Refining a Small Helical Binder for a DUF3347 Domain Protein

The target is a DUF3347 domain-containing protein from the Chryseobacterium group of bacteria, and the sequence used here may be only one domain of it. DUF stands for domain of unknown function. Every structure described below is a computed model, and every statement about binding is a prediction that no experiment has tested.

The target sequence is: MKKLIFTSVLSIFSIFNLSAQTNDASISKLYQNYLSITTALTADNSNEASKNADLFLKSAAMVDYKVLSEGNLDILRTDATKIAESRSIETQRESFGKLSKNMIWLTKKFKLADESVFIMYCPMVDASWLSAEKVVKNPFYGSSMLSCGSVKSEIK

The site is built mostly from loops. At its centre are Pro123, Met124, Tyr141, Met145 and Cys148, a largely greasy patch with one aromatic ring. Beside it lie the small polar residues Ser143 and Ser144, and around the edge sit three acidic residues, Asp44, Glu90 and Asp126. A binder therefore meets a hydrophobic middle and a partly negative rim.

The binder is a minibinder of 65 residues that presents two helices to this site. The starting sequence is: QKLSLEEMKKWYKKFYSGYLAFRRELKNNKKLSKKERKKKERQLRTLEKGLEKWKIKIKKKKASQ

The predicted pose of the binder on its target:
Amino acid sequence: MKKLIFTSVLSIFSIFNLSAQTNDASISKLYQNYLSITTALTADNSNEASKNADLFLKSAAMVDYKVLSEGNLDILRTDATKIAESRSIETQRESFGKLSKNMIWLTKKFKLADESVFIMYCPMVDASWLSAEKVVKNPFYGSSMLSCGSVKSEIK
Amino acid sequence: QKLSLEEMKKWYKKFYSGYLAFRRELKNNKKLSKKERKKKERQLRTLEKGLEKWKIKIKKKKASQ
């Protein structure tokens, strides 16, 4: 009886680890380029946000539709295209809000990185984003209100 | 996300303090180029819009209690 209980506990832990997260290098690259857009917006840099959105689009083109459906890829491409083509940081931040909602959805299906992924929230803008760092750097306000927000959750 | 009225007022107070500091820096900083000043003036207007929206949310929360 003690051996069966011990074996069942080990099996449960193994199953949870394998089923909870799907690793995919193309999705991880997409996440890295998303983070580069975030960094550009925290620095109030619309030109860099546009360049990094182009890199995001290139990485999205490398995701096999068997990994992420064409419909989901189209949504991500639509929002990233608006960031890439805009010269207005206000327009970029609006589209980034939509992009961030869809990136948060991806955390439900994929392990985006080996390191922790933080879901951040700012009540003043009523928006969330992903961060590789625990420190709050708000991409919707940038330098004008950089610390607006808190860690909503951590995905290990 | 559902914040209590006290939490909403706390967030407003912190944000308003940061807004005042940003506005004061913009007013007093004589080193800004014309382009830099226009950029910061747009940022200031964005902060003002956020404060106004939050003020409305607080009024609605008060009315529902």

In the starting model, the binder's first helix placed Trp11 against the target's Pro123, Met124 and Gly149, Phe15 against Met124, Tyr141, Met145 and Cys148, and Phe22 against Ser144. Its second helix placed Leu47 against Tyr141, Ser144 and Met145, and Trp54 against Pro123 and Met124. At the rim, binder Arg42 formed a salt bridge with Glu90, while Gln43 hydrogen-bonded to Asp44 and touched Ser144. Near the binder's start, Gln1 and Leu3 reached Tyr121, Lys152 and Pro123. Each round below changed one residue of the working design, which was replaced only when a mutation improved on it.

The first round tested glycine 18 to glutamate, and it was predicted to weaken binding greatly, so the starting design remained the working design. Gly18 sits in helix 1, where it made only slight contact with the target's Met145. Glu18 lay firmly against that methionine, but binder Trp11 lost Met124 and Phe15 lost Tyr141. A likely reason is that a charged side chain is a poor partner for greasy Met145.

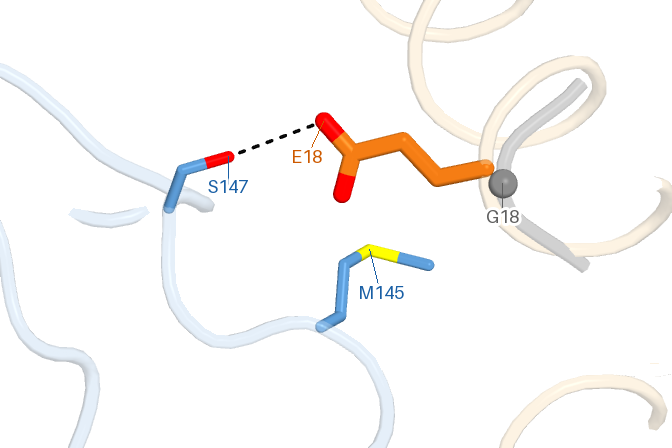
Close-up of glycine 18 to glutamate, with target residues Met145 and Ser147 drawn. Each close-up shows one of several predicted models, with close polar atoms joined by dashes; some don't hold up in repeat predictions, and the text doesn't count them.

Round two changed phenylalanine 15 to methionine, and the modelled interface deteriorated badly; the working design was kept. Phe15 is the helix 1 residue that covers Met124, Tyr141, Met145 and Cys148 on the target. With methionine there, the complex could not be modelled with confidence, so there are no new contacts to read. Methionine is also hydrophobic but has no ring, which suggests that the aromatic face matters here.

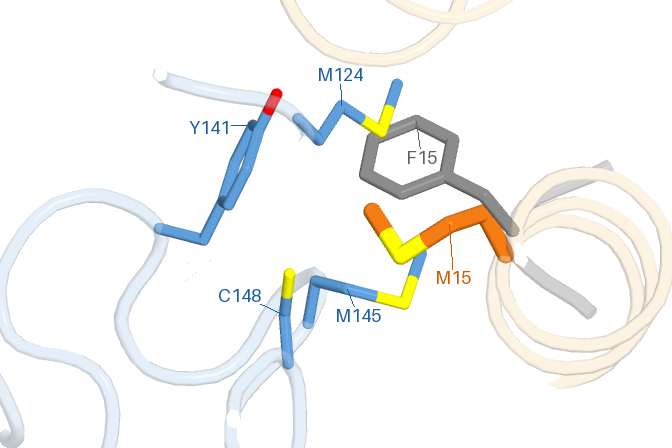
Close-up of phenylalanine 15 to methionine, with target residues Met124, Tyr141, Met145 and Cys148 drawn.

In round three, leucine 47 became phenylalanine, a mutation expected to reduce affinity by a large margin, and it was not carried forward. Leu47, in helix 2, rested on the target's Tyr141, Ser144 and Met145. The model gave no trustworthy placement for Phe47. Since both residues are hydrophobic, the greater bulk of phenylalanine is the likelier problem.

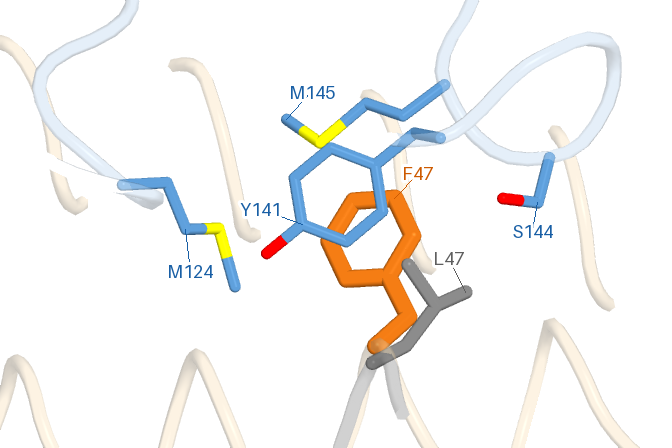
Close-up of leucine 47 to phenylalanine, with target residues Met124, Tyr141, Ser144 and Met145 drawn.

Round four took phenylalanine 22 to methionine. Binding was predicted to be much weaker, and the working design stood. Phe22 lies farther along helix 1 and touched the target's Ser144. Once again the altered complex had no reliable pose, so the contacts cannot say what went wrong. The loss of a flat, rigid ring is one possibility.

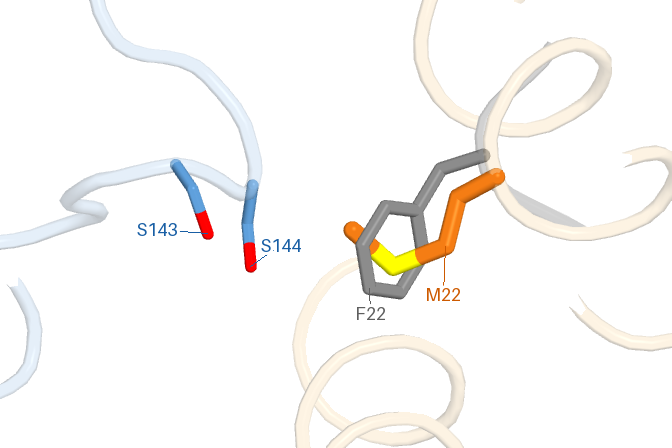
Close-up of phenylalanine 22 to methionine, with target residues Ser143 and Ser144 drawn.

Round five returned to helix 1 with glycine 18 to arginine. This was predicted to weaken binding, clearly but less severely than glutamate had at the same position, and the working design did not change. Arg18 gained a good deal on paper: its side chain hydrogen-bonded to the backbone of the target's Ser143 and Ser144 and lay along Met145. Those contacts evidently did not make up for the cost of a long, charged side chain where there had been none, though the contacts themselves do not show what that cost was.

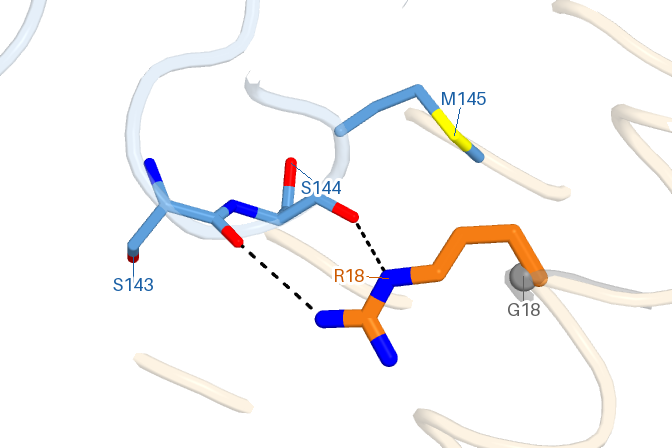
Close-up of glycine 18 to arginine, with target residues Ser143, Ser144 and Met145 drawn.

Round six trimmed leucine 47 to valine, and affinity was expected to fall sharply; leucine stayed. Val47 still met the target's Tyr141 and Met145 but no longer reached Ser144. Elsewhere, binder Trp11 let go of Met124 and Gln43 of Ser144. Valine is shorter than leucine, so it probably fills this spot less completely.

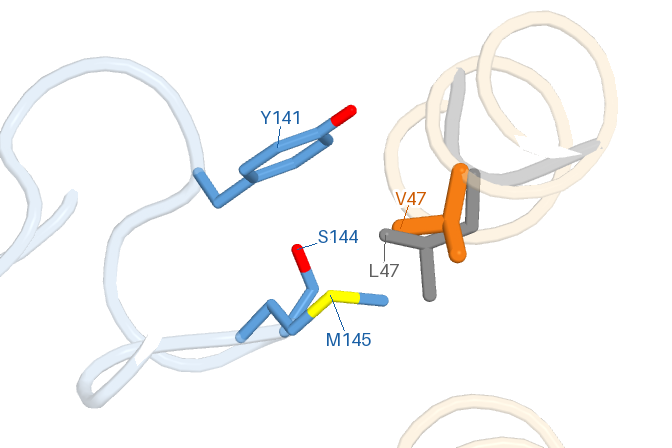
Close-up of leucine 47 to valine, with target residues Tyr141, Ser144 and Met145 drawn.

Round seven made the smallest possible addition at position 18, glycine to alanine, yet the modelled interface deteriorated greatly and the glycine was retained. Ala18 made fuller contact with the target's Met145, while binder Gln43 lost its contact with Ser144. Alanine carries no charge, so charge cannot be the whole story at this position. Even one methyl group may be too much where the helix passes close to the target.

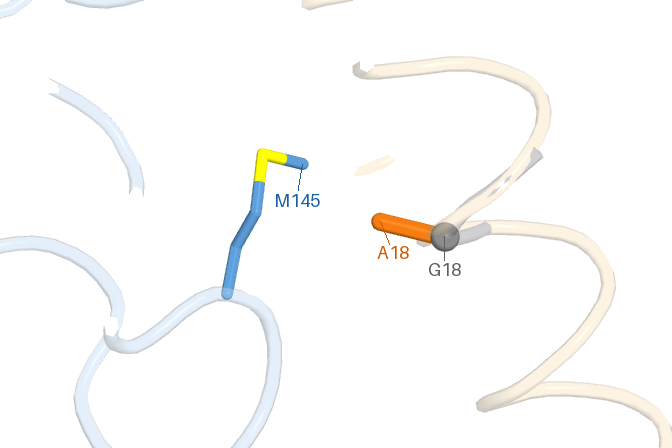
Close-up of glycine 18 to alanine, with target residue Met145 drawn.

Round eight put aspartate in place of glycine 18, and the prediction was again of much weaker binding, leaving the working design as it was. Asp18 sat against the target's Met145, and nearby binder Lys14 picked up a hydrogen bond to Ser147. Against that, Trp11 lost Met124 and Phe15 lost Tyr141, the same two losses seen with glutamate. Both acidic residues bring size and negative charge next to a hydrophobic side chain, a plausible reason for their shared result.

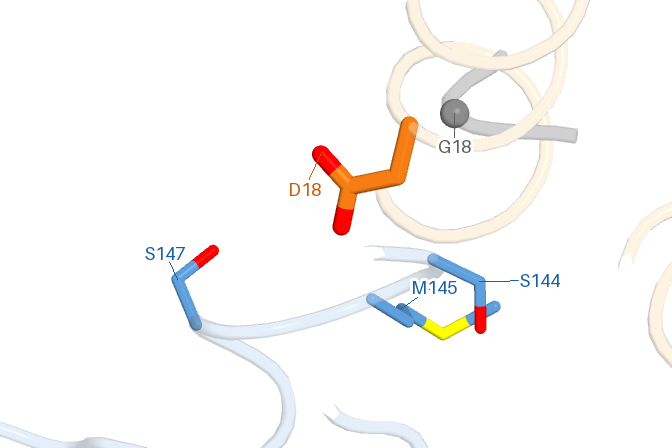
Close-up of glycine 18 to aspartate, with target residues Ser144, Met145 and Ser147 drawn.

Round nine changed tryptophan 54 to tyrosine, and it was predicted to strengthen binding; the Tyr54 version became the working design. This residue is toward the end of helix 2, and tyrosine kept the tryptophan's contacts with the target's Pro123 and Met124. Binder Trp11 no longer touched Met124, but Lys57 now formed a salt bridge with Asp126. A smaller aromatic ring seems to be enough for this patch, and the new pairing of opposite charges may have helped.

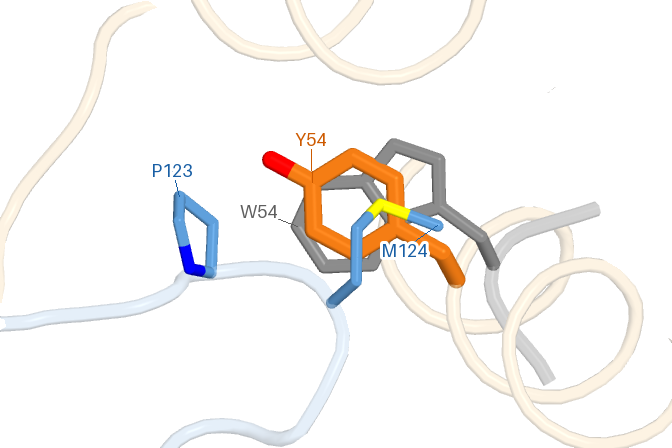
Close-up of tryptophan 54 to tyrosine, with target residues Pro123 and Met124 drawn.

Round ten, now built on Tyr54, tested phenylalanine 15 to isoleucine. Affinity was expected to drop greatly, so Phe15 stayed in the working design. Ile15 held on to the target's Met124, Met145 and Cys148 but lost Tyr141, and binder Thr46 lost Tyr141 as well. Binder Leu51 gained Met124 without rescuing the result. Like methionine before it, isoleucine is greasy but has no ring to set against the tyrosine, which fits both failures.

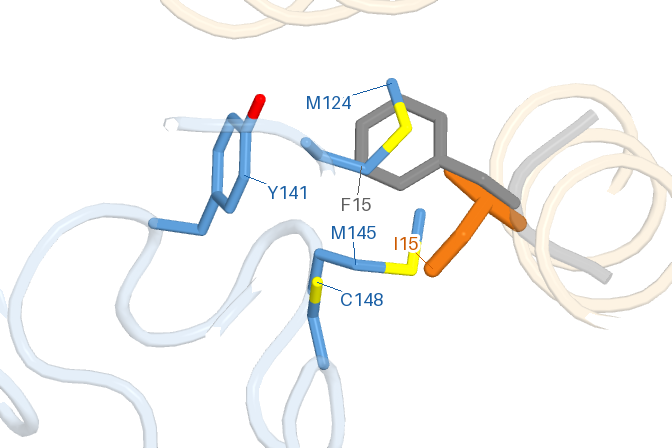
Close-up of phenylalanine 15 to isoleucine, with target residues Met124, Tyr141, Met145 and Cys148 drawn.

Round eleven swapped leucine 47 for tyrosine, and the modelled interface became far worse, so the mutation was dropped. Tyr47 kept only Met145 of leucine's three target partners. The surroundings shifted too: binder Phe15 exchanged Tyr141 for Pro123, Phe22 lost Ser144, and the salt bridge from Lys57 to Asp126 disappeared, while Thr46 and Leu51 made new contacts. The bulk of the ring is a reasonable suspect, as it was with phenylalanine.

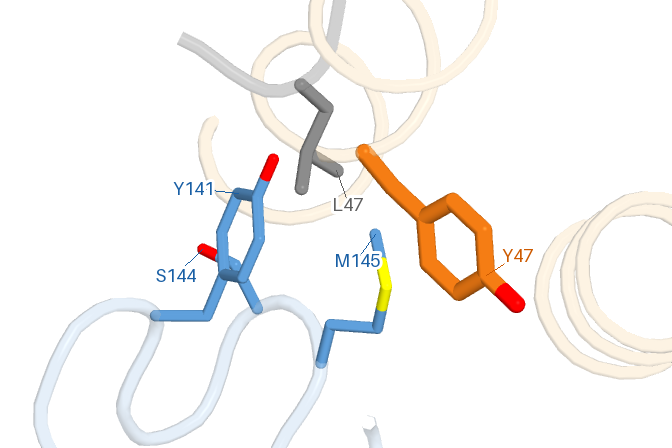
Close-up of leucine 47 to tyrosine, with target residues Tyr141, Ser144 and Met145 drawn.

Round twelve placed glutamate at position 47 instead of leucine. It was predicted to weaken binding severely, and the working design was unchanged. No dependable pose emerged, so what Glu47 would touch is unknown. The chemistry still offers a simple inference: a negative charge is badly suited to a place where leucine had been resting on Tyr141 and Met145.

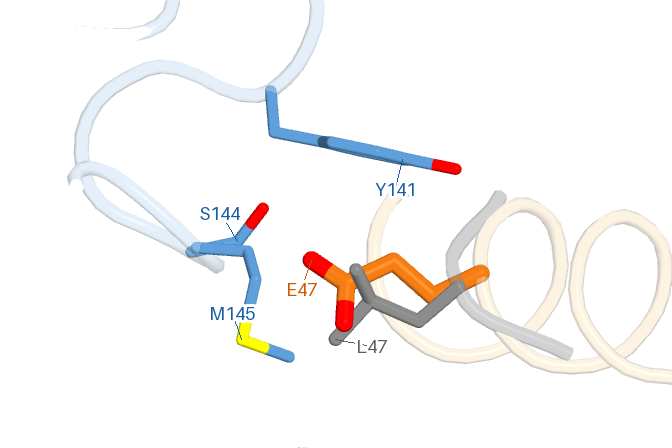
Close-up of leucine 47 to glutamate, with the variant laid onto the earlier design's pose and target residues Tyr141, Ser144 and Met145 drawn.

Round thirteen replaced glutamine 43 with leucine, and a large loss of affinity was expected; glutamine was kept. Gln43 is on helix 2, near the polar rim, and in the working design it lay against the target's Ser144. Leu43 made only faint contact with Asp44, Arg93, Ser143 and Ser144. All four are polar or charged, so a greasy side chain has little to gain among them.

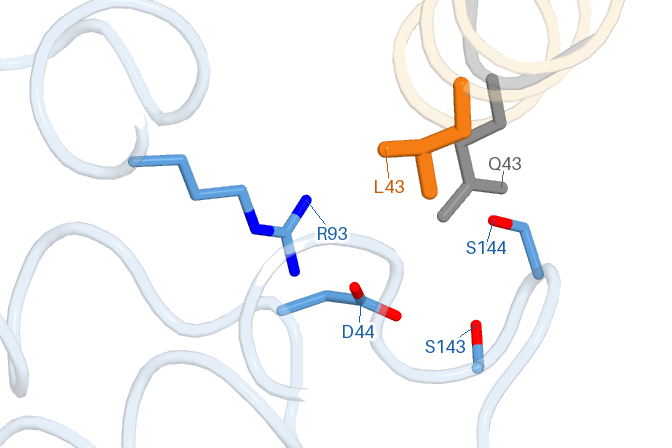
Close-up of glutamine 43 to leucine, with target residues Asp44, Arg93, Ser143 and Ser144 drawn.

Round fourteen exchanged glycine 50 for isoleucine, and the model predicted much poorer binding, so the working design still carried glycine. Gly50, in helix 2, had only grazed the target's Met124 and Tyr141. Ile50 pressed against both and against Val125. In the same model, binder Gln1 lost Lys152, Leu47 lost Tyr141 and Tyr54 lost Pro123. The bulky side chain probably gained its own contacts at its neighbours' expense.

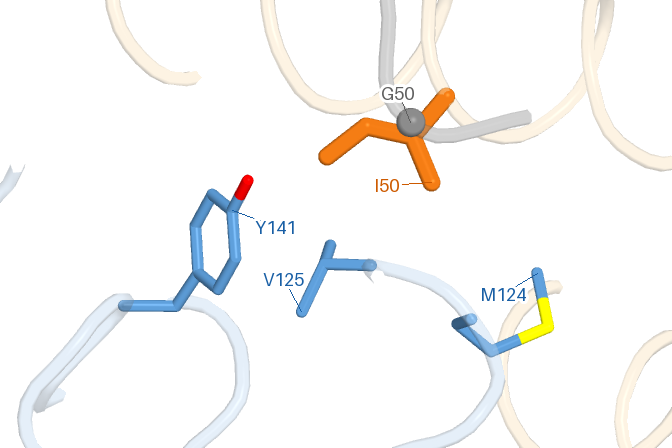
Close-up of glycine 50 to isoleucine, with target residues Met124, Val125 and Tyr141 drawn.

Round fifteen turned glutamine 43 into glutamate, which was expected to reduce affinity, though less drastically than leucine had. The working design was kept. Glu43 ended up near the target's Asp44, and the contact with Ser144 was gone. Two negative charges close together repel, which probably accounts for at least part of the loss.

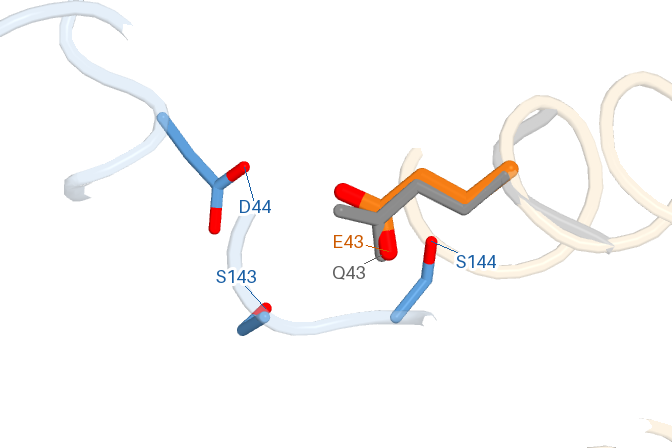
Close-up of glutamine 43 to glutamate, with target residues Asp44, Ser143 and Ser144 drawn.

Round sixteen repeated leucine 47 to valine, this time alongside Tyr54, and binding was once more predicted to be far weaker; Leu47 remained. As before, Val47 kept Tyr141 and Met145 and lost Ser144. Binder Phe15 and Thr46 both came away from Tyr141, while Phe15 gained Pro123 and Leu51 gained Met124. The side chain's shorter reach explains this round as well as it did the earlier one.

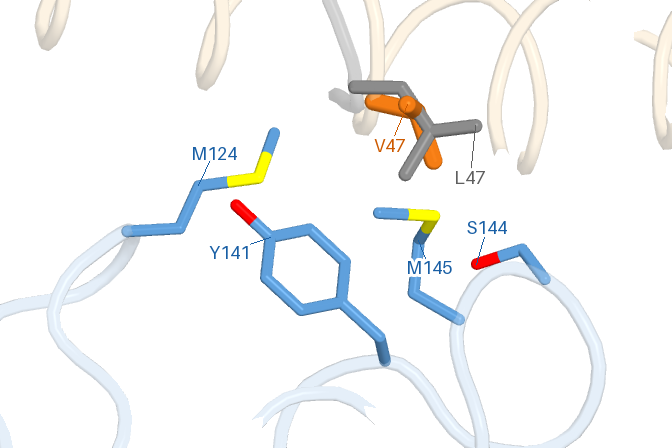
Close-up of leucine 47 to valine in the later working design, with target residues Met124, Tyr141, Ser144 and Met145 drawn.

Round seventeen changed glycine 50 to alanine, and the modelled interface improved, so Ala50 joined Tyr54 in the working design. The contacts hardly explain it: Ala50 grazed the target's Met124 and Tyr141 just as glycine had, and nothing else changed noticeably. Alanine generally favors a helix more than glycine does, so a steadier helix 2 is one possible reason.

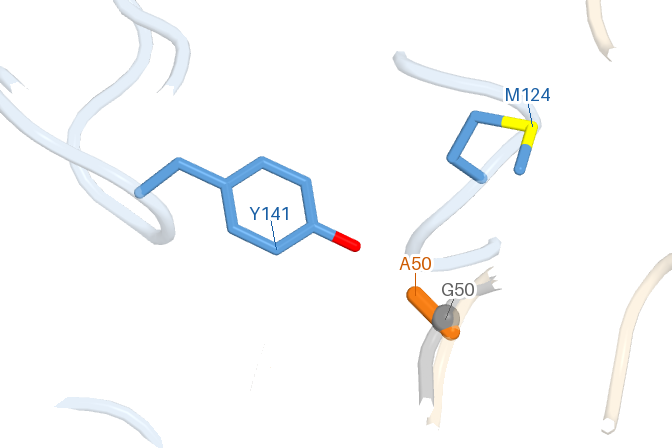
Close-up of glycine 50 to alanine, with target residues Met124 and Tyr141 drawn.

Round eighteen changed lysine 13 to arginine, and predicted binding stayed about the same; the working design kept its lysine. Residue 13 is in helix 1 and had no lasting contact with the target as either lysine or arginine. Both side chains are positively charged, so a neutral result is unsurprising.

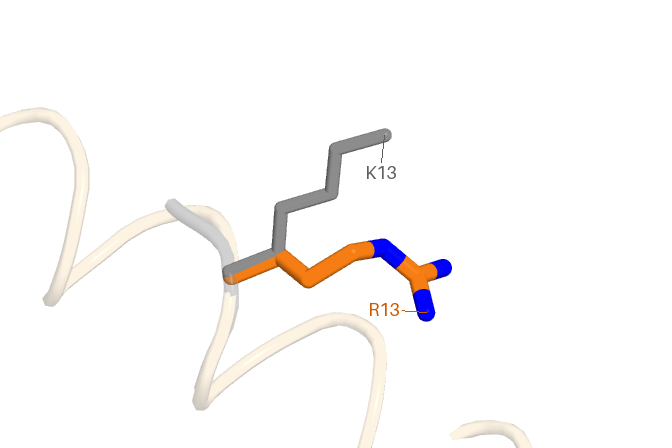
Close-up of lysine 13 to arginine, where no target residue is close enough to be drawn.

Round nineteen tried glycine 18 to leucine, and it was predicted to weaken binding greatly, so it was not adopted. Leu18 only brushed the target's Ser144 and Met145. Around it, binder Phe15 lost Tyr141, and Leu47 lost both Tyr141 and Ser144, while Thr46 and Leu51 gained lesser contacts. A hydrophobic side chain might have been expected to suit Met145, so size again looks like the obstacle.

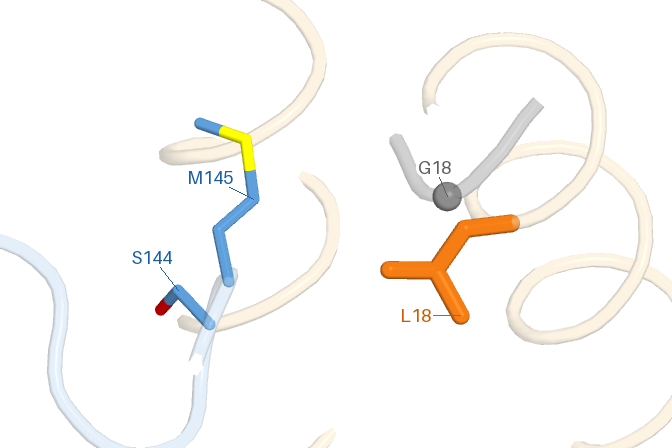
Close-up of glycine 18 to leucine, with target residues Ser144 and Met145 drawn.

The best design overall is therefore the start with two mutations, tryptophan 54 to tyrosine and glycine 50 to alanine. Together they are predicted to bind far better than the starting design, and each improved the working design when it was added. The final sequence is: QKLSLEEMKKWYKKFYSGYLAFRRELKNNKKLSKKERKKKERQLRTLEKALEKYKIKIKKKKASQ

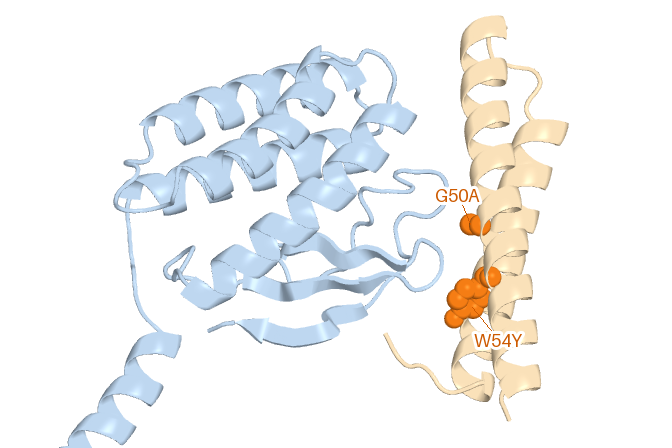
The whole final complex, with the target in pale blue, the binder in pale orange, and the side chains that differ from the start shown as orange spheres.

The predictions favor a binder that fills the target's hydrophobic centre with a few well-fitted side chains. Position 15 wants phenylalanine, set against Met124, Tyr141, Met145 and Cys148; methionine and isoleucine both failed there. Position 47 wants leucine, since valine, phenylalanine, tyrosine and glutamate were all much worse. Position 22 also favors phenylalanine, though only methionine was tried against it. At position 54, tyrosine beside Pro123 and Met124 was preferred to tryptophan.

Where the helices pass close to the target, small residues do best, but how small depends on the position. Position 18 should stay glycine, because alanine, leucine, aspartate, glutamate and arginine all lowered predicted binding. Position 50 accepted alanine with benefit but not isoleucine. In several of these failures the new side chain gained contacts of its own, so added contact is no guarantee of a better interface.

At the rim, the side chain should match the target's charge. Position 43 favors neutral, polar glutamine near Asp44 and Ser144, over both leucine and glutamate. Arg42 facing Glu90 and Lys57 facing Asp126 pair opposite charges in the final model and look worth keeping, although neither was tested by mutation. What to avoid is bulk at position 18, negative charge near Asp44, and any replacement for Phe15 or Leu47 that merely keeps the site greasy without keeping the fit.